# Fitting a nanobody to a mixed surface on a DUF1971 protein

A surface that mixes aromatic rings, exposed backbone and charged groups poses a chemical problem: a binder must cover the nonpolar parts without leaving polar atoms buried and unpaired. The target here, a DUF1971 domain-containing protein from Bradyrhizobium sp., offered such a site to a nanobody. All structures and outcomes below came from prediction, not measurement, and real binding may differ.

Target sequence: MNEQSELWQAIPPGLPADVVAYGRTPDFTPQTLPAAFKSAHTTKSGVWGLIRVLEGRLSYHLELPHEGSKLVSAGETAPIPPNIPHRVAFVEGGRFFVEFFKKRNP

Starting nanobody: QVQLVESGGGLVQTGDSLRLSCAASGRTLSDYTIGWFRQAPGKERELVAAILWDFGITYYADFAKGRFTISRDNAKNMLYLRMSSLKPEDTAVYYCAAGGMKKNSLSPGDFDYWGQGTQVTVSS

Predicted complex (target, then binder):
Amino acid sequence: MNEQSELWQAIPPGLPADVVAYGRTPDFTPQTLPAAFKSAHTTKSGVWGLIRVLEGRLSYHLELPHEGSKLVSAGETAPIPPNIPHRVAFVEGGRFFVEFFKKRNP
Amino acid sequence: QVQLVESGGGLVQTGDSLRLSCAASGRTLSDYTIGWFRQAPGKERELVAAILWDFGITYYADFAKGRFTISRDNAKNMLYLRMSSLKPEDTAVYYCAAGGMKKNSLSPGDFDYWGQGTQVTVSS
């Protein structure tokens, strides 16, 4: 059984083709970012996130046993797979939000 | 149809704490932002705090940070606002409200369902 290969998976390059947007967070700044975002947290089962950085730069990390990190600058995005613990932190001030996606018709 | 009923308001003194409750019914809240607004006499309704129900992601107005905590109990379909270090300027009618998660705005116009409100009065 090879569950460990999925546990080592880096941040995916993009969202699955069969998901559609259905919601988003408010914009977050260093002053408004909830403390919970700086520690491990997950999305909901079956729900992908897409980090959208509007200003500055964000560090985004998957938690162990997953291995992955990415610096996400203004104008860039990064996907958050379902049920994967992760954390984020501002590197250079800024502003971002997370857009939520689920399967079009499950 | 989401129905919202607030409770827990009352008269308290400066420095006191108070917990407001909002009972939600009618449908699941999974795709909703739920929040607390307040309106003092002669002022516009303003956001206090909000939570994205399924995700637990919170947002606070500046005046609420460090003093107020929004939380929810998913099993009971209850939203809470714990208010501490209350001041006379916190005197207002507090409303529970629900709206979709499709906008970055948390203004009153983005919320479709409202409770009738509960009065909080903070004496000096």
């Amino acid at each position: 059984m090879n569950e460990q290969s999925e546990l080592w998976q880096a941040i995916p390059p993009g969202l699955p083709a069969d998901v559609v947007a259905y919601g988003r967070t408010p914009d977050f700044t260093p002053q408004t970012l909830p403390a919970a975002f700086k520690s491990a947290h997950t999305t909901k089962s079956g729900v992908w996130g897409l980090i959208r950085v509007l200003e500055g730069r964000l560090s985004y990390h998957l938690e162990l046993p997953h291995e992955g990190s990415k610096l996400v600058s203004a104008g860039e995005t990064a996907p958050i797979p379902p049920n994967i613990p992760h954390r984020v932190a501002f590197v250079e001030g800024g502003r971002f939000f997370v857009e939520f996606f689920k399967k079009r018709n499950p | 149809q989401v129905q919202l009923v607030e409770s827990g308001g009352g008269l308290v003194q400066t420095g006191d704490s108070l917990r407001l409750s909002c009972a939600a019914s009618g449908r699941t809240l999974s795709d909703y932002t739920i929040g607390w607004f307040r309106q003092a006499p002669g002022k516009e309704r303003e956001l206090v705090a909000a939570i994205l129900w399924d995700f637990g992601i919170t947002y606070y107005a500046d005046f609420a940070k460090g003093r107020f905590t929004i939380s929810r109990d998913n099993a009971k379909n209850m939203l809470y606002l714990r208010m501490s270090s209350l001041k006379p300027e916190d005197t207002a009618v507090y409303y529970c409200a629900a709206g979709g998660m499709k906008k970055n705005s948390l203004s009153p116009g983005d919320f479709d369902y409202w409770g009738q409100g509960t009065q909080v009065t903070v004496s000096s």

Residues are numbered sequentially along each chain, not by an antibody scheme.

In the starting model, the binder's CDR2 placed Leu52 against target Thr25 and Phe100, Phe55 against Val47 and Phe100, Ile57 against Phe28 and Phe37, and Tyr59 against Pro26 and Thr32. Its Asp54 formed a salt bridge with target Lys44. From CDR3, Met101 lay on target Tyr22, Asn104 on Arg24 and Leu106 on Pro26. Each mutant was made from, and compared with, the best design so far, called the working design.

## 1. Positions 52, 55 and 110

The mutant combining Leu52→Ile, Phe55→Ile and Asp110→Glu ranked better than the start and became the working design. Both new CDR2 isoleucines kept their predecessors' partners: target Thr25 and Phe100 for Ile52, Val47 and Phe100 for Ile55. Position 110, in CDR3, made no lasting contact in either form.

Elsewhere, binder Asp54 gained a hydrogen bond to target Tyr22, Ile57 reached Phe100 and Tyr59 reached Pro34, while binder Asp31 lost a salt bridge to target Lys102. Compact aliphatic side chains may have let CDR2 settle more closely, but no single change could be credited.

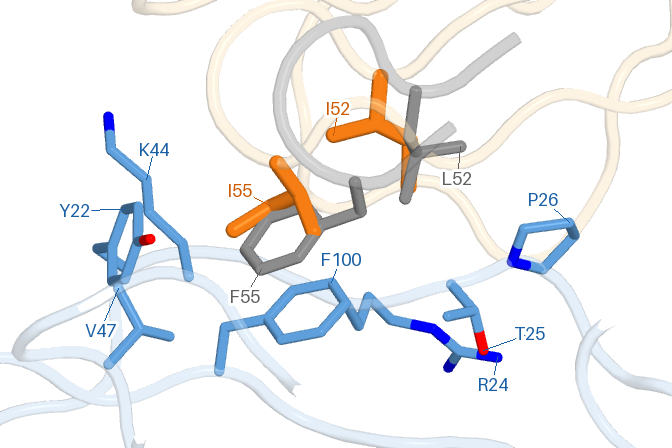
Phe55→Ile and Leu52→Ile near target Thr25, Val47 and Phe100, with old side chains gray, new ones orange and target residues blue. The close-ups each come from a single predicted structure, whose polar contacts are dashed; the text follows the consensus of the predictions, so the two can differ.

## 2. Positions 52 and 55

Together, Ile52→Gly and Ile55→Glu scored far below the working design. No reliable complex was predicted. Glycine removed the side chain covering target Thr25, and glutamate brought a charge toward Val47 and Phe100, where shedding its water would probably have been costly.

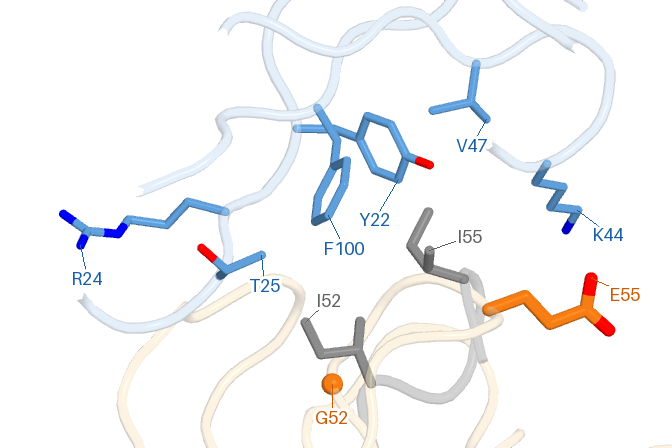
Ile55→Glu and Ile52→Gly, overlaid on the earlier pose, near target Thr25, Val47 and Phe100.

## 3. Positions 52 and 102

With Ile52→Leu and Lys102→Glu, the mutant underperformed in silico. Its placement on the target was uncertain. The binder's Lys102, in CDR3, had rested against target Tyr22, and glutamate both shortened that side chain and reversed its charge. Leucine altered the shape facing Thr25 and Phe100, so either change could have been responsible.

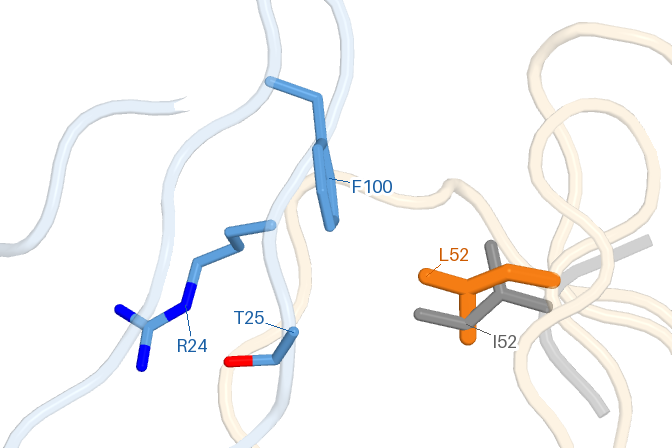
Ile52→Leu beside target Arg24, Thr25 and Phe100.

## 4. Position 100

Gly100→Ser in the binder's CDR3 was expected to enhance affinity, and it was carried forward. Neither residue touched the target consistently, so the contacts did not explain the gain. Serine permits fewer backbone conformations than glycine and may have steadied the loop.

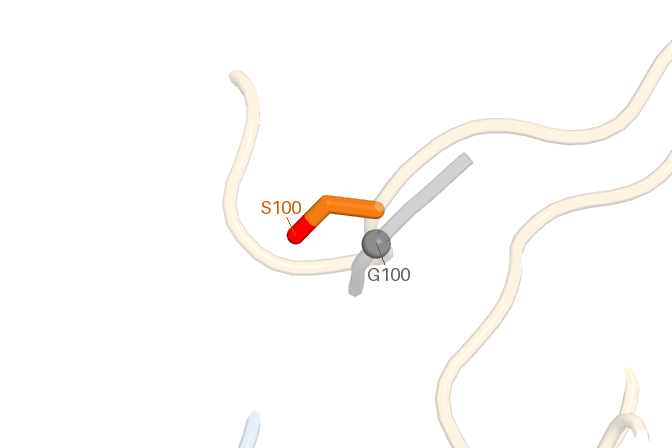
Gly100→Ser in the binder, with no target residue near enough to be drawn.

## 5. Position 52

Made alone, Ile52→Leu weakened the modelled interaction. Ile52 had packed against target Thr25, whereas leucine only grazed Arg24 and Phe100; binder Asp54 gained packing against Tyr22, but that did not compensate. Isoleucine branches one carbon nearer the backbone than its isomer, which apparently put its bulk where Thr25 could meet it. Isoleucine stayed.

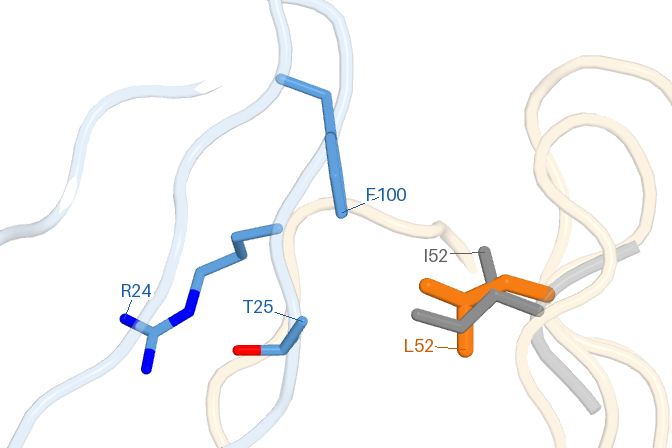
Ile52→Leu with target Arg24, Thr25 and Phe100.

## 6. Positions 55, 103 and 105

The changes Ile55→Tyr, Lys103→Ile and Ser105→Phe ranked far worse. The model found no convincing way to dock this mutant. Tyrosine put a large, hydroxyl-bearing ring where isoleucine had met target Val47 and Phe100. The two CDR3 residues had only skimmed the target around Pro26, and nonpolar replacements there may have disturbed the loop.

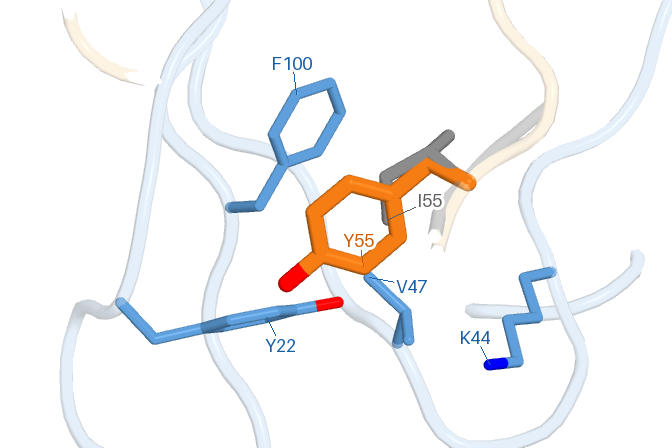
Ile55→Tyr, overlaid on the earlier pose, near target Tyr22, Lys44, Val47 and Phe100.

## 7. Position 101

The single change Met101→Gln was expected to reduce affinity sharply. Methionine had lain across target Tyr22 and Gly23 while its backbone hydrogen-bonded to that of Arg24; with glutamine, no dependable pose remained. The two side chains have similar reach, which suggested that a polar amide was a poor substitute for a thioether against this strand.

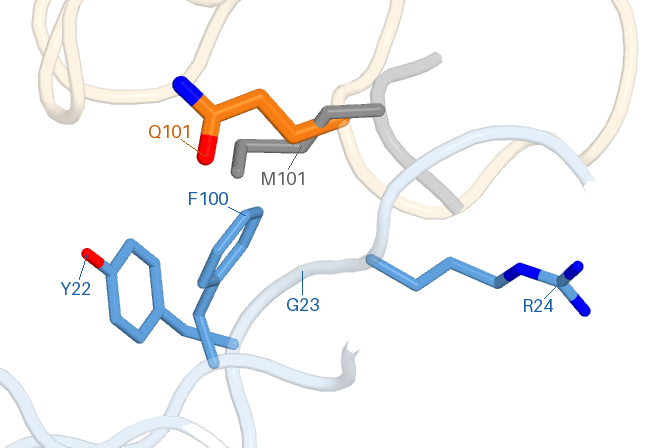
Met101→Gln beside target Tyr22, Gly23, Arg24 and Phe100.

## 8. Positions 55, 102 and 103

A mutant carrying Ile55→Phe, Lys102→Tyr and Lys103→Arg underperformed badly in silico. Its binding mode was unresolved. Phenylalanine had been accommodated against target Val47 and Phe100 in the starting design, so its return was not an obvious sole cause. A rigid ring replacing the lysine on target Tyr22, or a broader charged group near Arg24, may also have interfered.

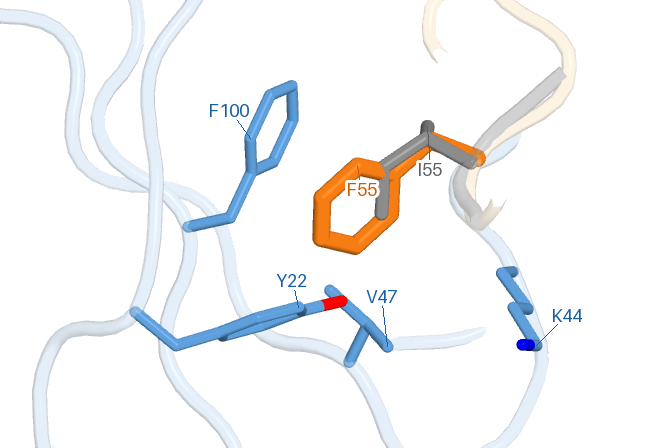
Ile55→Phe, overlaid on the earlier pose, near target Tyr22, Lys44, Val47 and Phe100.

## 9. Positions 55 and 106

Ile55→Arg with Leu106→Glu made the modelled interaction much weaker. Neither residue could be placed with confidence. Both changes put charges at nonpolar contacts, arginine by target Val47 and Phe100 and glutamate by Pro26. The arginine might also have been repelled by target Lys44.

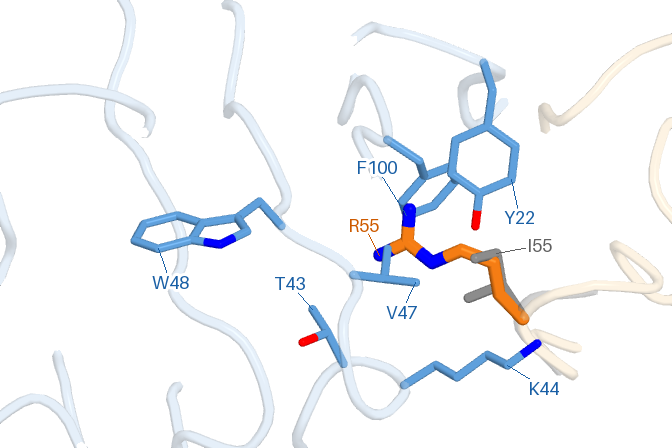
Ile55→Arg, overlaid on the earlier pose, near target Lys44, Val47, Trp48 and Phe100.

## 10. Positions 104 and 106

The CDR3 pair Asn104→Val and Leu106→Trp scored well below the working design. No trustworthy pose emerged. Asn104 had made a backbone-to-backbone hydrogen bond with target Asp27. Valine retains those atoms but prefers different backbone angles, and tryptophan may have been too large for leucine's place on Pro26.

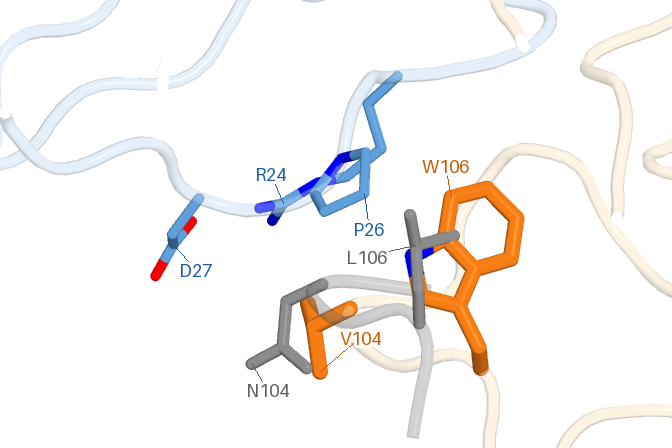
Asn104→Val and Leu106→Trp near target Arg24, Pro26 and Asp27.

## 11. Positions 54 and 104

Combining Asp54→Leu and Asn104→Phe was expected to lower affinity greatly. The predicted complex became unreliable. Asp54 had hydrogen-bonded to target Tyr22 and held Lys44 through a salt bridge and a hydrogen bond involving backbone. Leucine is similar in shape but has no polar side-chain atoms, while phenylalanine added bulk beside target Asp27.

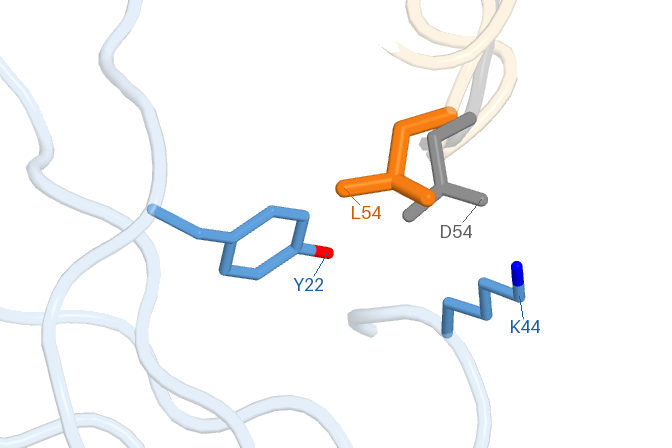
Asp54→Leu, overlaid on the earlier pose, beside target Tyr22 and Lys44.

## 12. Position 101

On its own, Met101→Leu ranked far worse. It left no credible pose, although leucine is also nonpolar. Taken with the glutamine mutant, this implied that the surface over target Tyr22 and Gly23 needed both a nonpolar side chain and methionine's slender, flexible shape.

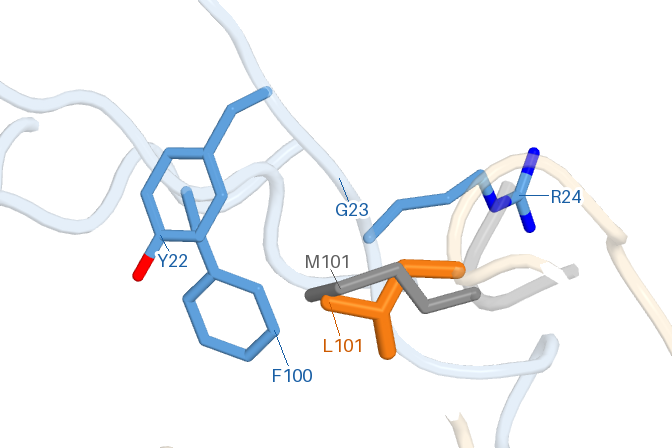
Met101→Leu beside target Tyr22, Gly23, Arg24 and Phe100.

## 13. Positions 54, 104 and 106

The modelled interaction of the Asp54→Tyr, Asn104→Ser and Leu106→Met mutant was far weaker. Its orientation was left in doubt. Tyrosine can hydrogen-bond, but it is much larger than aspartate and offers no charge to target Lys44. The milder changes beside target Asp27 and Pro26 could not be judged separately.

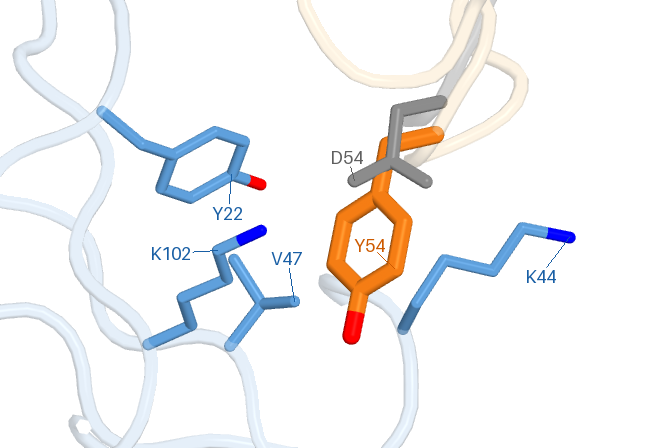
Asp54→Tyr near target Tyr22, Lys44, Val47 and Lys102.

## 14. Positions 54, 101 and 104

Asp54→Glu, Met101→His and Asn104→Asp together fell far below the working design in silico. The model did not settle on a complex. Glutamate kept the charge facing target Lys44 but extended its reach, histidine put a polar ring on Tyr22 and Gly23, and the new aspartate risked repulsion from target Asp27. Any of these might have contributed.

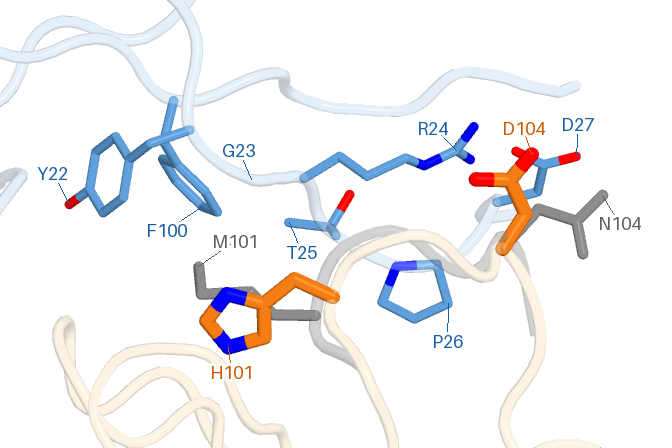
Met101→His and Asn104→Asp, overlaid on the earlier pose, along target Tyr22 to Asp27 and Phe100.

## 15. Positions 54 and 106

With Asp54→Val and Leu106→Asn, the mutant ranked much worse. It could not be docked reliably. Each change probably mismatched its partner: nonpolar valine faced the polar groups of target Tyr22 and Lys44, while polar asparagine faced the hydrocarbon ring of Pro26.

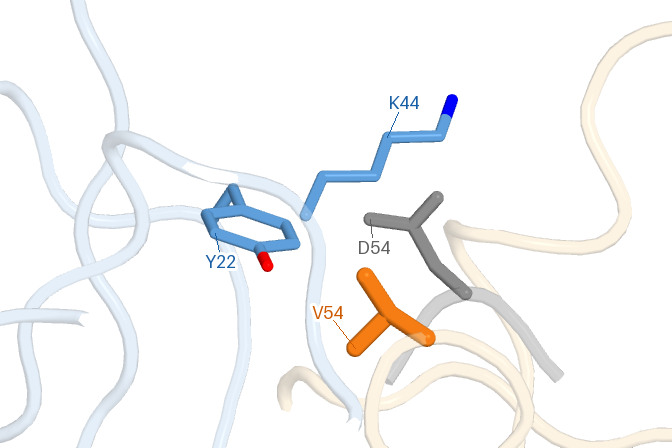
Asp54→Val beside target Tyr22 and Lys44.

## 16. Positions 57, 58 and 59

The adjacent CDR2 changes Ile57→Tyr, Thr58→Val and Tyr59→Gln were expected to reduce affinity steeply. No well-defined pose survived. Ile57 had sat against target Phe37 and Phe100, and Tyr59 against Pro26, Phe28 and Pro34, whereas Thr58 only brushed Pro34. Tyrosine may have crowded the former patch and glutamine covered the latter poorly.

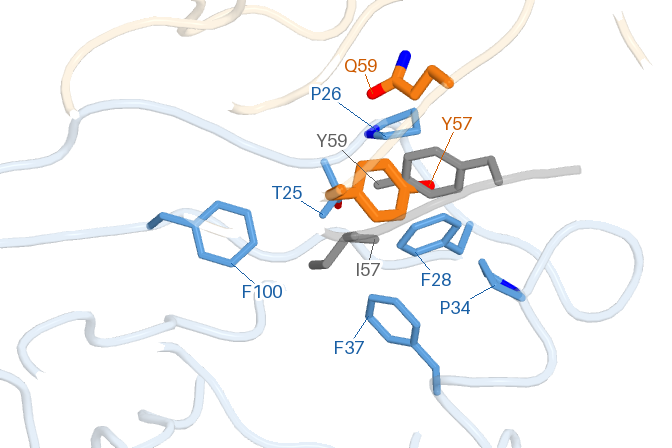
Ile57→Tyr and Tyr59→Gln near target Pro26, Phe28, Pro34, Phe37 and Phe100.

## 17. Positions 59 and 99

Tyr59→Met and Gly99→Met outperformed the working design by a wide margin in silico, and both were adopted. Met59 kept the packing on target Pro26 and Phe28 but gave up Pro34. Position 99, in CDR3, had no persistent target contact before or after.

The contacts alone did not account for so large a gain. Flexible methionine may have fitted the target's rings more comfortably than tyrosine, or Met99 may have supported CDR3 from within the binder. Neither change was tested alone.

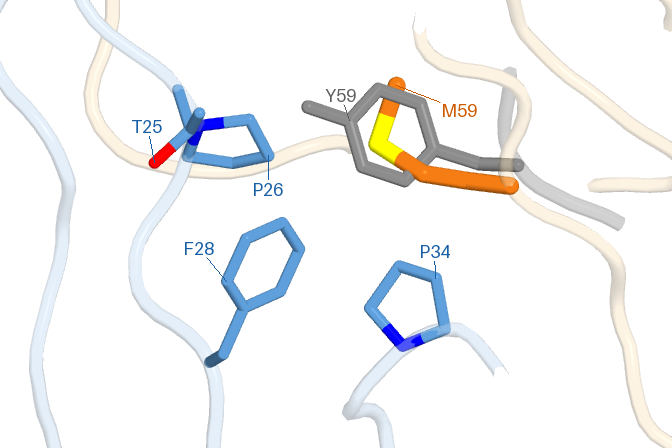
Tyr59→Met near target Thr25, Pro26, Phe28 and Pro34.

## 18. Positions 54 and 101

Asp54→Gln with Met101→Val scored far below the new working design. Gln54 lost aspartate's bonds to target Tyr22 and Lys44 and leaned on Val47 instead. Val101 kept the contact with Gly23 and the backbone hydrogen bond to Arg24, but no longer reached Tyr22 or Phe100, both of which methionine had covered in the working design. Preserving the backbone pairing was evidently not enough.

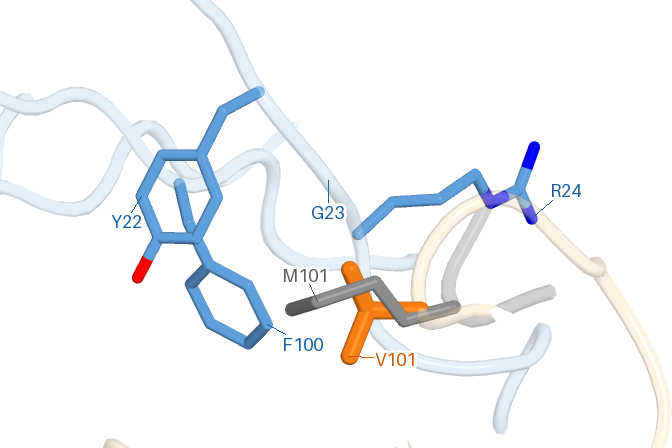
Met101→Val beside target Tyr22, Gly23, Arg24 and Phe100.

## 19. Position 54

Asp54→Asn alone weakened the modelled interaction, and aspartate was retained. Asparagine preserved the hydrogen bond to target Tyr22 but lost the salt bridge, hydrogen bond and packing with Lys44. Because the two residues are almost identical in size, the loss pointed to the negative charge.

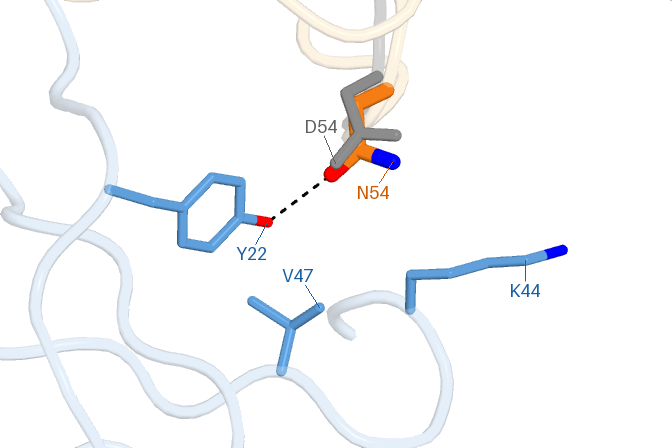
Asp54→Asn near target Tyr22, Lys44 and Val47.

## The final design

The best design was mutant 17, which carried Leu52→Ile, Phe55→Ile, Tyr59→Met, Gly99→Met, Gly100→Ser and Asp110→Glu. It ranked far better than the start, and its interface was predicted with confidence.

Final sequence: QVQLVESGGGLVQTGDSLRLSCAASGRTLSDYTIGWFRQAPGKERELVAAIIWDIGITMYADFAKGRFTISRDNAKNMLYLRMSSLKPEDTAVYYCAAMSMKKNSLSPGEFDYWGQGTQVTVSS

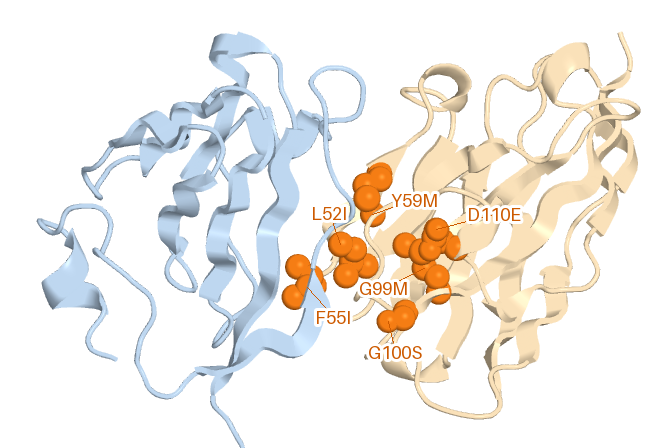
The whole final complex, with the target pale blue, the binder pale orange and side chains that differ from the start as orange spheres.

## What this target wants from a binder

The predictions favored medium-sized aliphatic side chains in CDR2: binder Ile52 on target Thr25, Ile55 on Phe100, Ile57 on Phe37 and Phe100, and Met59 on Pro26 and Phe28. Only the preference at 52 was tested in isolation. Beside these, they favored a short acid, Asp54, bridging target Tyr22 and Lys44.

In CDR3, they favored long, unbranched, nonpolar Met101 across target Tyr22, Gly23 and Phe100, with its backbone paired to Arg24. Binder Asn104 added a backbone bond to target Asp27, and Leu106 covered Pro26. Away from the target, serine was preferred to glycine at binder position 100, and Met99 accompanied a large gain.

The clearest things to avoid, by these predictions, were leucine at 52, a polar or branched replacement for Met101, and loss of the charge at 54. Mutants with charges at 55 or 106, or new aromatic rings at 55, 57, 104 or 106, also fared poorly, though always alongside other changes.